Mutating a nanobody against a ThiamineS protein

The starting design was a nanobody (VHH) of 119 residues, modelled lying across the strands and adjoining loops of its target, a ThiamineS protein from Micrococcales. Nothing was measured experimentally: all structures and binding effects are computational predictions.

Target sequence: MAELHTRTAPGGTAGVDGRDRAPRTVTVRYFAAAEEVTGRSEEELVVAGGTIRDLRAALLARYGDAMGAVVRTGSFLVDGVVETDDAAPLAGRVDVLPPFAGG

Starting nanobody: QVQLQESGGGLVQAGGSLRLSCAASGSISGIILIGWYRQAPGKLRELVAAIYSDGSTLYADSVKGRFTISRDNAKNTVYLQMNSLKAEDTAVYYCNALQIIGGVLYNYWGQGTQVTVSS

Co-folded model of the target and the binder:
Amino acid sequence: MAELHTRTAPGGTAGVDGRDRAPRTVTVRYFAAAEEVTGRSEEELVVAGGTIRDLRAALLARYGDAMGAVVRTGSFLVDGVVETDDAAPLAGRVDVLPPFAGG
Amino acid sequence: QVQLQESGGGLVQAGGSLRLSCAASGSISGIILIGWYRQAPGKLRELVAAIYSDGSTLYADSVKGRFTISRDNAKNTVYLQMNSLKAEDTAVYYCNALQIIGGVLYNYWGQGTQVTVSS
């Protein structure tokens, strides 16, 4: 018996609209390699779709291939909390950081 | 390495105040963020407040207007002033520091300090 759990998993309809992430203004702060690529410590971006995936795409579109390595290997904090899920919603502040030491 | 020493937890009546301290020592160059997280029994650890090296701050919505994070650079110490405490603020409070050295991010946690708010 095989089951697909993509969109049929219990996702409440309460609260945030998980299907259409409205564009949002995000304060993006850049550290280390991200700061070097962008030439700035922070900026405000309007990100279509409202998720980490959308931010990654926006940064790639804005800064090109140099940003590719940064967003591929780096870490994201959303309002101070590490987010690893590309579908996670953005919040008012996102930090673009280097990868964690991990071996 | 960075060592974080927390202090200031304890038992307090609802409506009261406490001040937590987090003293950072060791190889502290490159710390970009020091913050406070809390965890109540049976719940996930959550951000309470954080202060960046440039002095900018973040607060969880649940504590805005009641808690203030601040920094004494001479002592390498971050404070959390907690006013108008409520029963729901009862938790173990952890200090956390993020450090960038050589393009790599390091994460440090203190041992935690218990805050108990009685009604």

Residues are numbered sequentially along each chain, without an antibody numbering scheme. The binder's CDR2 faced a charged patch, where Y52 hydrogen-bonded to target D95, D54 formed a salt bridge with target R29, and S56 hydrogen-bonded to the same arginine. CDR3 covered a more hydrophobic stretch, target L97 to A101, and also reached target F31 and L77. In CDR1, I32 rested on target F31, while framework residues Y37 and L47 met the target loop around G80. Each variant was made from the best design so far, the incumbent, and compared with it.

According to the structural model, I32M sharply decreased binding to the target. Isoleucine had rested against the ring of target F31, whereas the methionine variant could not be placed reliably. Both side chains are hydrophobic, so the compact, branched shape of isoleucine may have mattered more than greasiness alone.

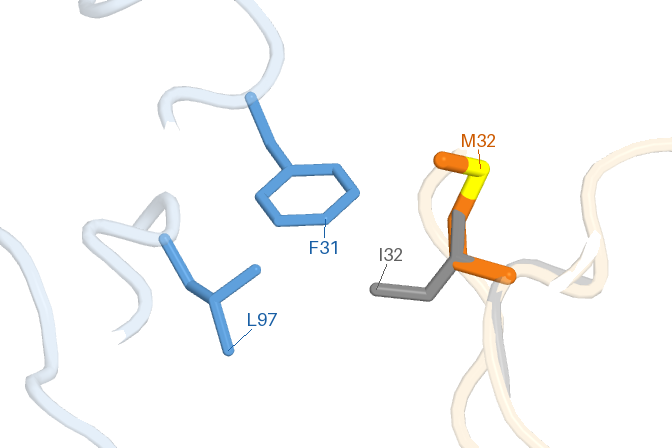
I32M overlaid on the earlier pose near target F31 and L97, with the old side chain gray, the new one orange and target residues blue. These views use one predicted model apiece and draw its polar contacts as dashes; the discussion ignores those that don't recur across predictions.

Next, S56A was examined, and predicted binding was greatly diminished by it. Alanine lacks the hydroxyl with which serine could hydrogen-bond to target R29, and no dependable complex emerged. That small polar group plausibly helped settle CDR2 against the charged patch.

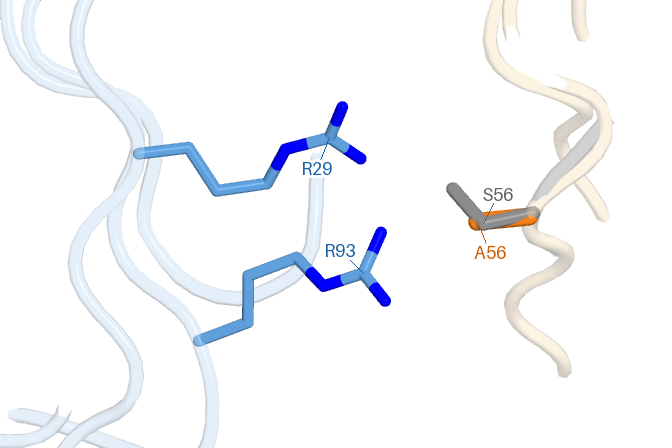
S56A overlaid on the earlier pose, beside target R29 and R93.

The I101A variant was expected to bind the target more tightly than the incumbent. Neither residue at this CDR3 position made a steady target contact, although binder I32 gained one with target L97. A smaller side chain may have let the loop settle differently, but the contacts gave no direct explanation. I101A was carried forward.

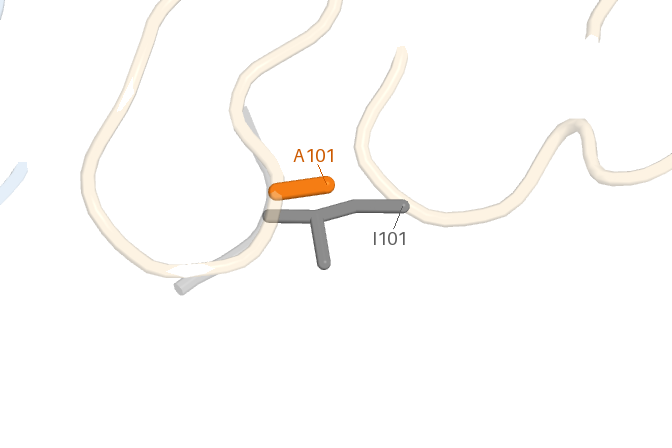
I101A, with no target residue near enough to be drawn.

In the model, L105Y strongly decreased binding. Leucine had nestled among target L97, P98 and F100, while its backbone hydrogen-bonded to the backbone of target P99 and A101. With tyrosine, the binding arrangement became uncertain. Its larger, rigid side chain may have fitted poorly where the two backbones needed to stay close.

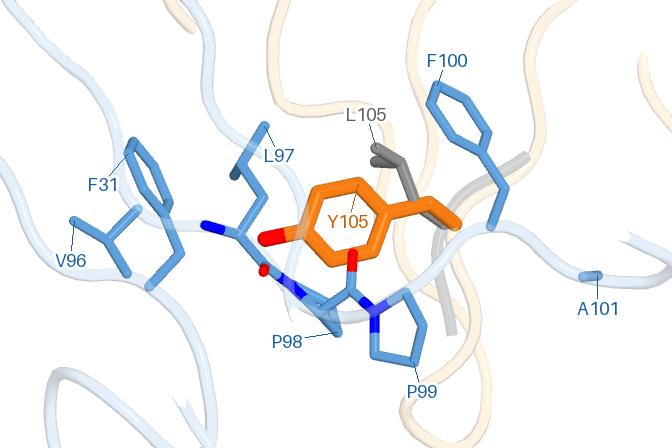
L105Y overlaid on the earlier pose, with target F31 and V96 through A101.

When L105W was examined, predicted binding again fell steeply. Leucine's packing and backbone pairing gave way to a complex that could not be modelled with confidence. Tryptophan offers more hydrophobic surface, but this helps only where the ring system fits, which it apparently did not here.

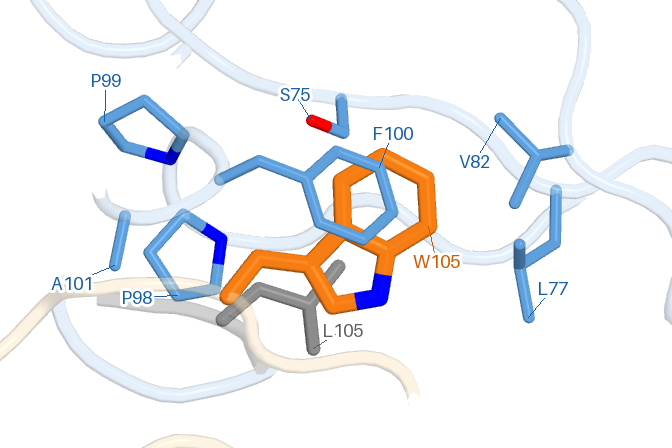
L105W overlaid on the earlier pose, with target S75, L77, V82 and P98 through A101.

The I100W variant was predicted to bind far less tightly than the incumbent. Binder I100 had touched both target F31 and P98, bridging two segments of the target chain. No trustworthy placement was found with tryptophan, whose broad indole may have been the wrong shape for that junction.

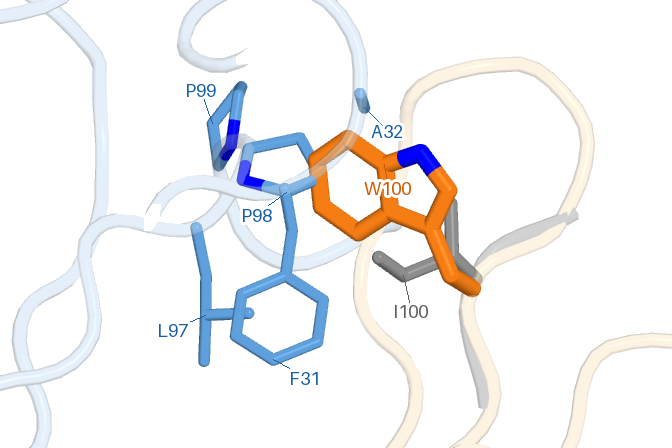
I100W overlaid on the earlier pose, near target F31, A32 and L97 through P99.

According to the model, I100L also greatly decreased binding. The contacts with target F31 and P98 could no longer be assessed, because the variant's position was unreliable. Leucine matches isoleucine in size but branches one carbon farther from the backbone, so the two mutations together suggested a need for a particular shape.

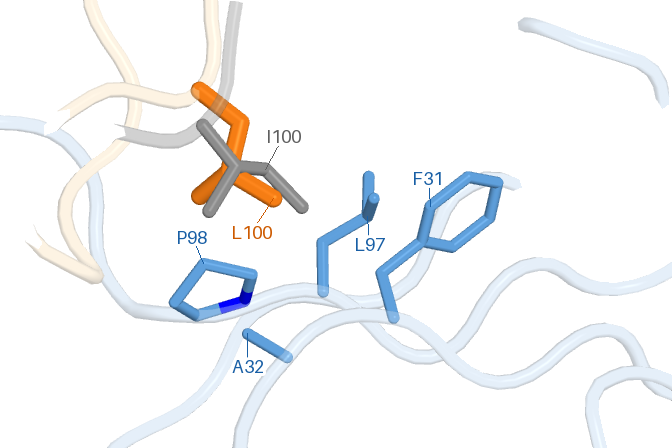
I100L with target F31, A32, L97 and P98.

The reverse exchange, L105I, was examined, and computed binding was much diminished. Leucine had lain against target L97, P98 and F100, but isoleucine yielded no convincing complex. Branching next to the backbone may have disturbed that packing or the nearby backbone hydrogen bonds. Extra bulk alone could not explain the losses at this position.

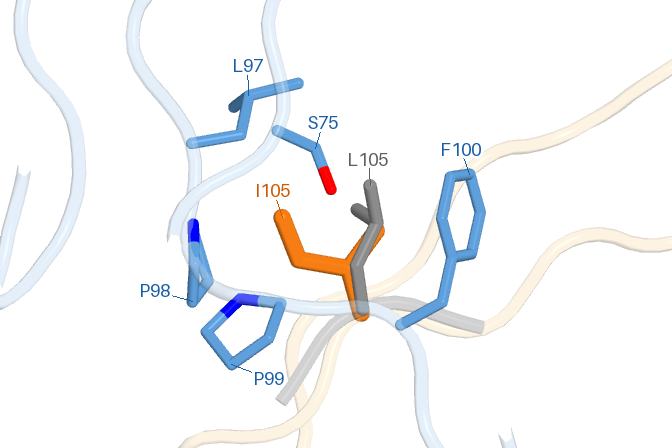
L105I overlaid on the earlier pose, with target S75 and L97 through F100.

The Y52R variant was expected to bind much less tightly than the incumbent. Tyrosine had packed against target D95 and hydrogen-bonded to it. Arginine could in principle pair with that aspartate, yet the model found no reliable arrangement. Target R29 and R93 lay nearby and may have repelled another positive charge.

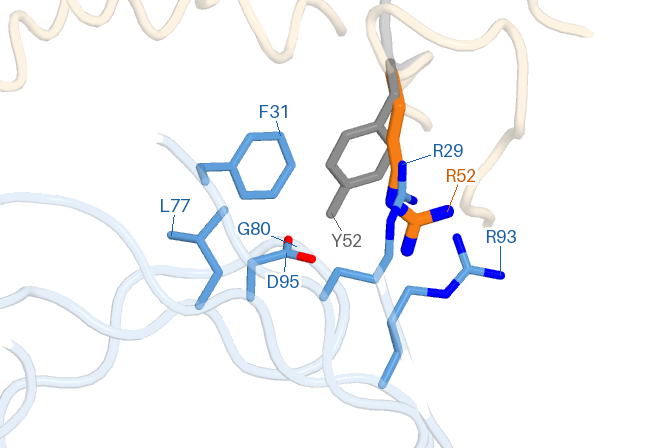
Y52R overlaid on the earlier pose, near target R29, F31, R93 and D95.

The structural model indicated that V104L increased binding. Valine had contacted target A101, and leucine kept that contact while also reaching target P99. The longer side chain probably helped by covering some of the nonpolar proline ring without giving up its existing partner. V104L joined I101A in the incumbent.

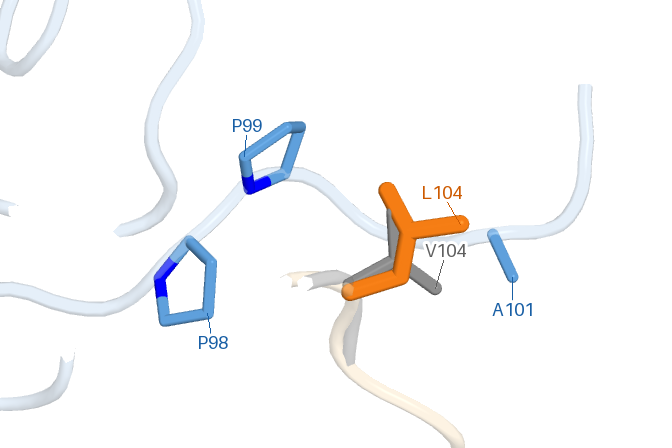
V104L beside target P98, P99 and A101.

Y52E was examined next, and it greatly diminished predicted binding. In the incumbent, tyrosine lay against target F31, R93 and D95 and hydrogen-bonded to D95. Glutamate instead formed salt bridges with target R29 and R93, but the nanobody shifted, and binder S56 lost the hydrogen bond it had by then made to target R93. The new charge pairs apparently could not make up for the ring's packing and the lost hydrogen bonds.

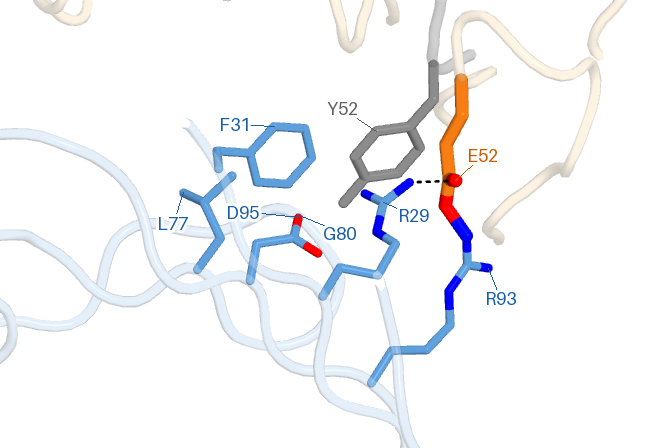
Y52E among target R29, F31, R93 and D95.

The Y52F variant was predicted to bind far more weakly than the incumbent. Phenylalanine retained the ring that had met target F31, R93 and D95, but the complex was no longer well defined. Because only the hydroxyl was removed, this variant pointed to the hydrogen bond with target D95 as an important part of tyrosine's contribution.

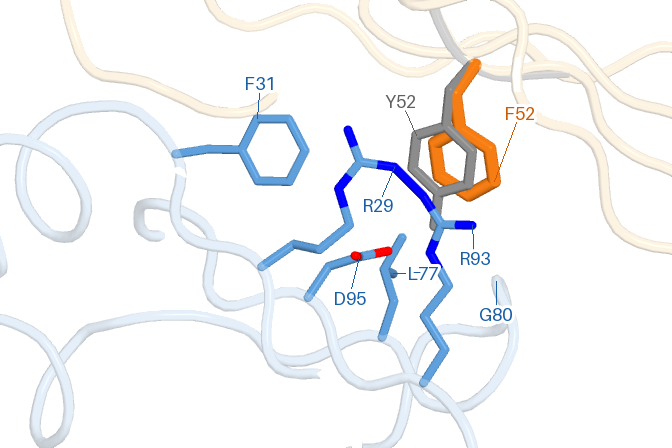
Y52F overlaid on the earlier pose, near target R29, F31, R93 and D95.

In the model, I32R severely decreased binding. Isoleucine had been resting on target F31 and L97, and the arginine variant had no dependable placement. A long, charged side chain was probably a poor match for these nonpolar partners, which offer little to replace the water around a charge.

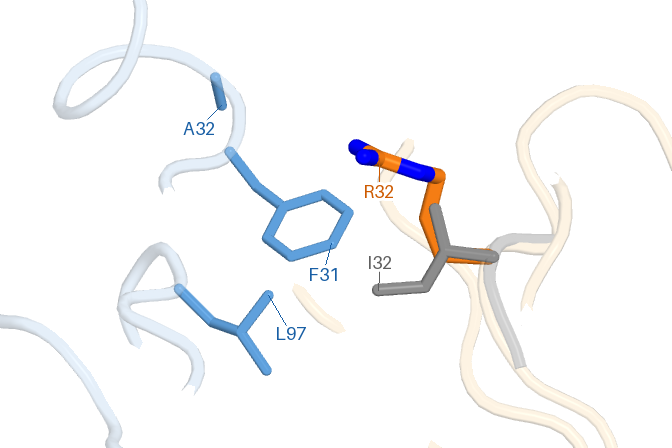
I32R overlaid on the earlier pose, with target F31, A32 and L97.

When I32Y was examined, predicted binding was diminished, though less severely. Tyrosine kept the contacts with target F31 and L97, added target L77 and D95, and hydrogen-bonded to D95. Meanwhile, binder Y52 lost both its packing and its hydrogen bond with that aspartate, and binder L47 lost touch with target V81. The new tyrosine seemed to compete for a partner already in use, so its local gains came at a cost elsewhere.

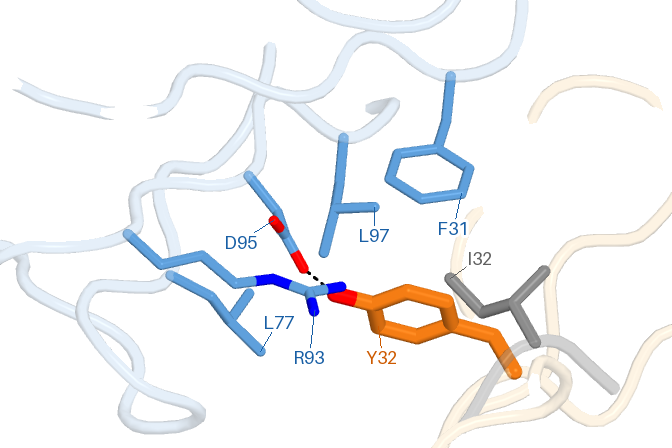
I32Y with target F31, L77, R93, D95 and L97.

The L33D variant was expected to bind far less tightly than the incumbent. This CDR1 leucine had lain against target G80, whereas aspartate only grazed target L77. The mutation probably both removed useful packing and put a negative charge beside a nonpolar surface.

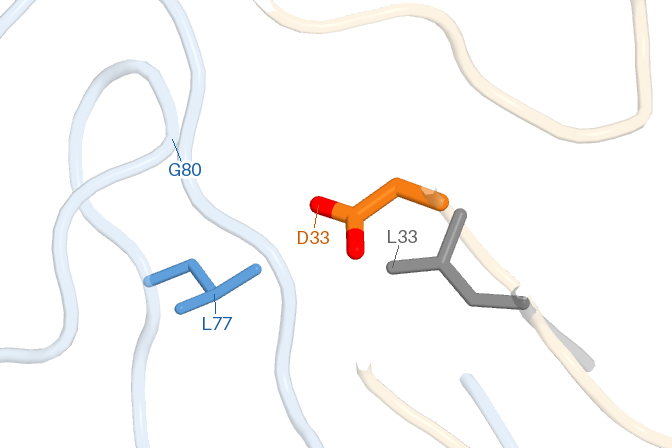
L33D beside target L77 and G80.

According to the model, Y52R, now made in the incumbent carrying V104L, again sharply decreased binding. It removed the tyrosine that met target F31, R93 and D95, and once more left the complex uncertain. The improvement in CDR3 had evidently not made this CDR2 position receptive to arginine.

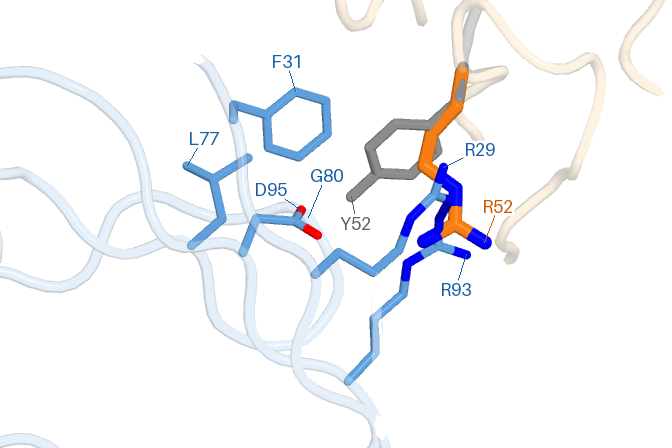
Y52R overlaid on the earlier pose, with target R29, F31, L77, G80, R93 and D95.

N107Q was examined, and predicted binding was enhanced by it. Asparagine had packed against target F100, while glutamine, longer by one methylene, only brushed target V82 and F100. These light contacts did not explain the gain. N107Q was carried forward.

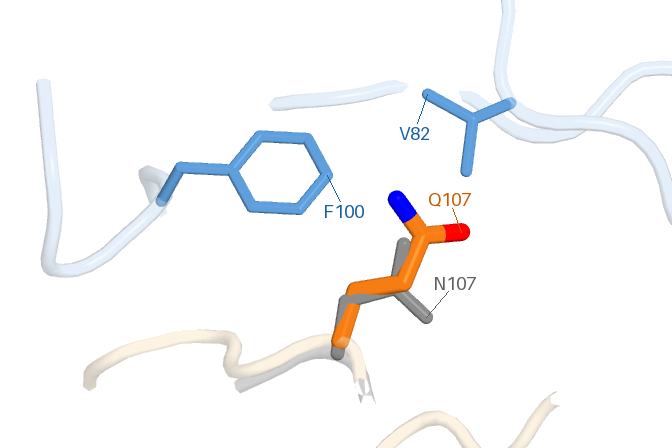
N107Q near target V82 and F100.

The best design overall combined I101A, V104L and N107Q, all in CDR3. It was predicted to bind far better than the starting nanobody, and its interface was modelled with confidence.

Final nanobody: QVQLQESGGGLVQAGGSLRLSCAASGSISGIILIGWYRQAPGKLRELVAAIYSDGSTLYADSVKGRFTISRDNAKNTVYLQMNSLKAEDTAVYYCNALQIAGGLLYQYWGQGTQVTVSS

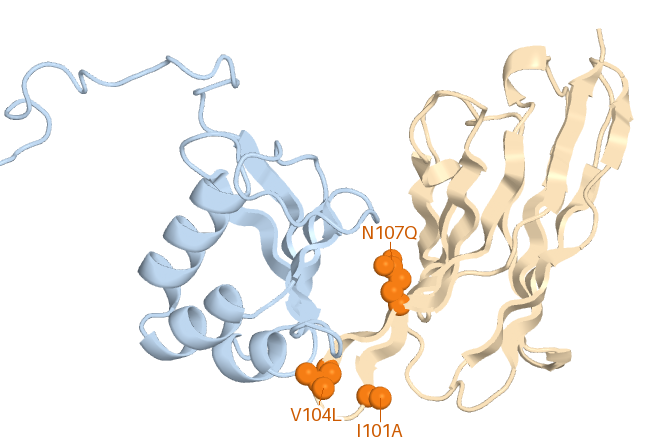
The final complex, with the target pale blue, the binder pale orange and the side chains that differ from the start shown as orange spheres.

For this target, the predictions favored a binder with closely fitted aliphatic side chains over the nonpolar surface. That meant isoleucine at binder positions 32 and 100, against target F31, and leucine at 105, against target L97 and F100, with its backbone paired to target P99 and A101. Leucine was also preferred to aspartate at binder position 33. At the charged patch, they favored tyrosine at binder position 52, hydrogen-bonded to target D95, and serine over alanine at 56. The salt bridge from binder D54 to target R29 persisted, as did packing by binder L47, L58, L98 and Y106, though none of these was tested by mutation.

The predicted gains lay beside the main CDR3 contacts: a small alanine at binder position 101, a leucine at 104 long enough to reach target P99, and a glutamine at 107. The predictions argued against introducing large aromatic rings at binder positions 32, 100 or 105, placing charges at 32, 33 or 52, and competing with binder Y52 for target D95. At the central contacts they favored keeping the exact side chain, since even moving a branch or removing a hydroxyl brought a large predicted loss.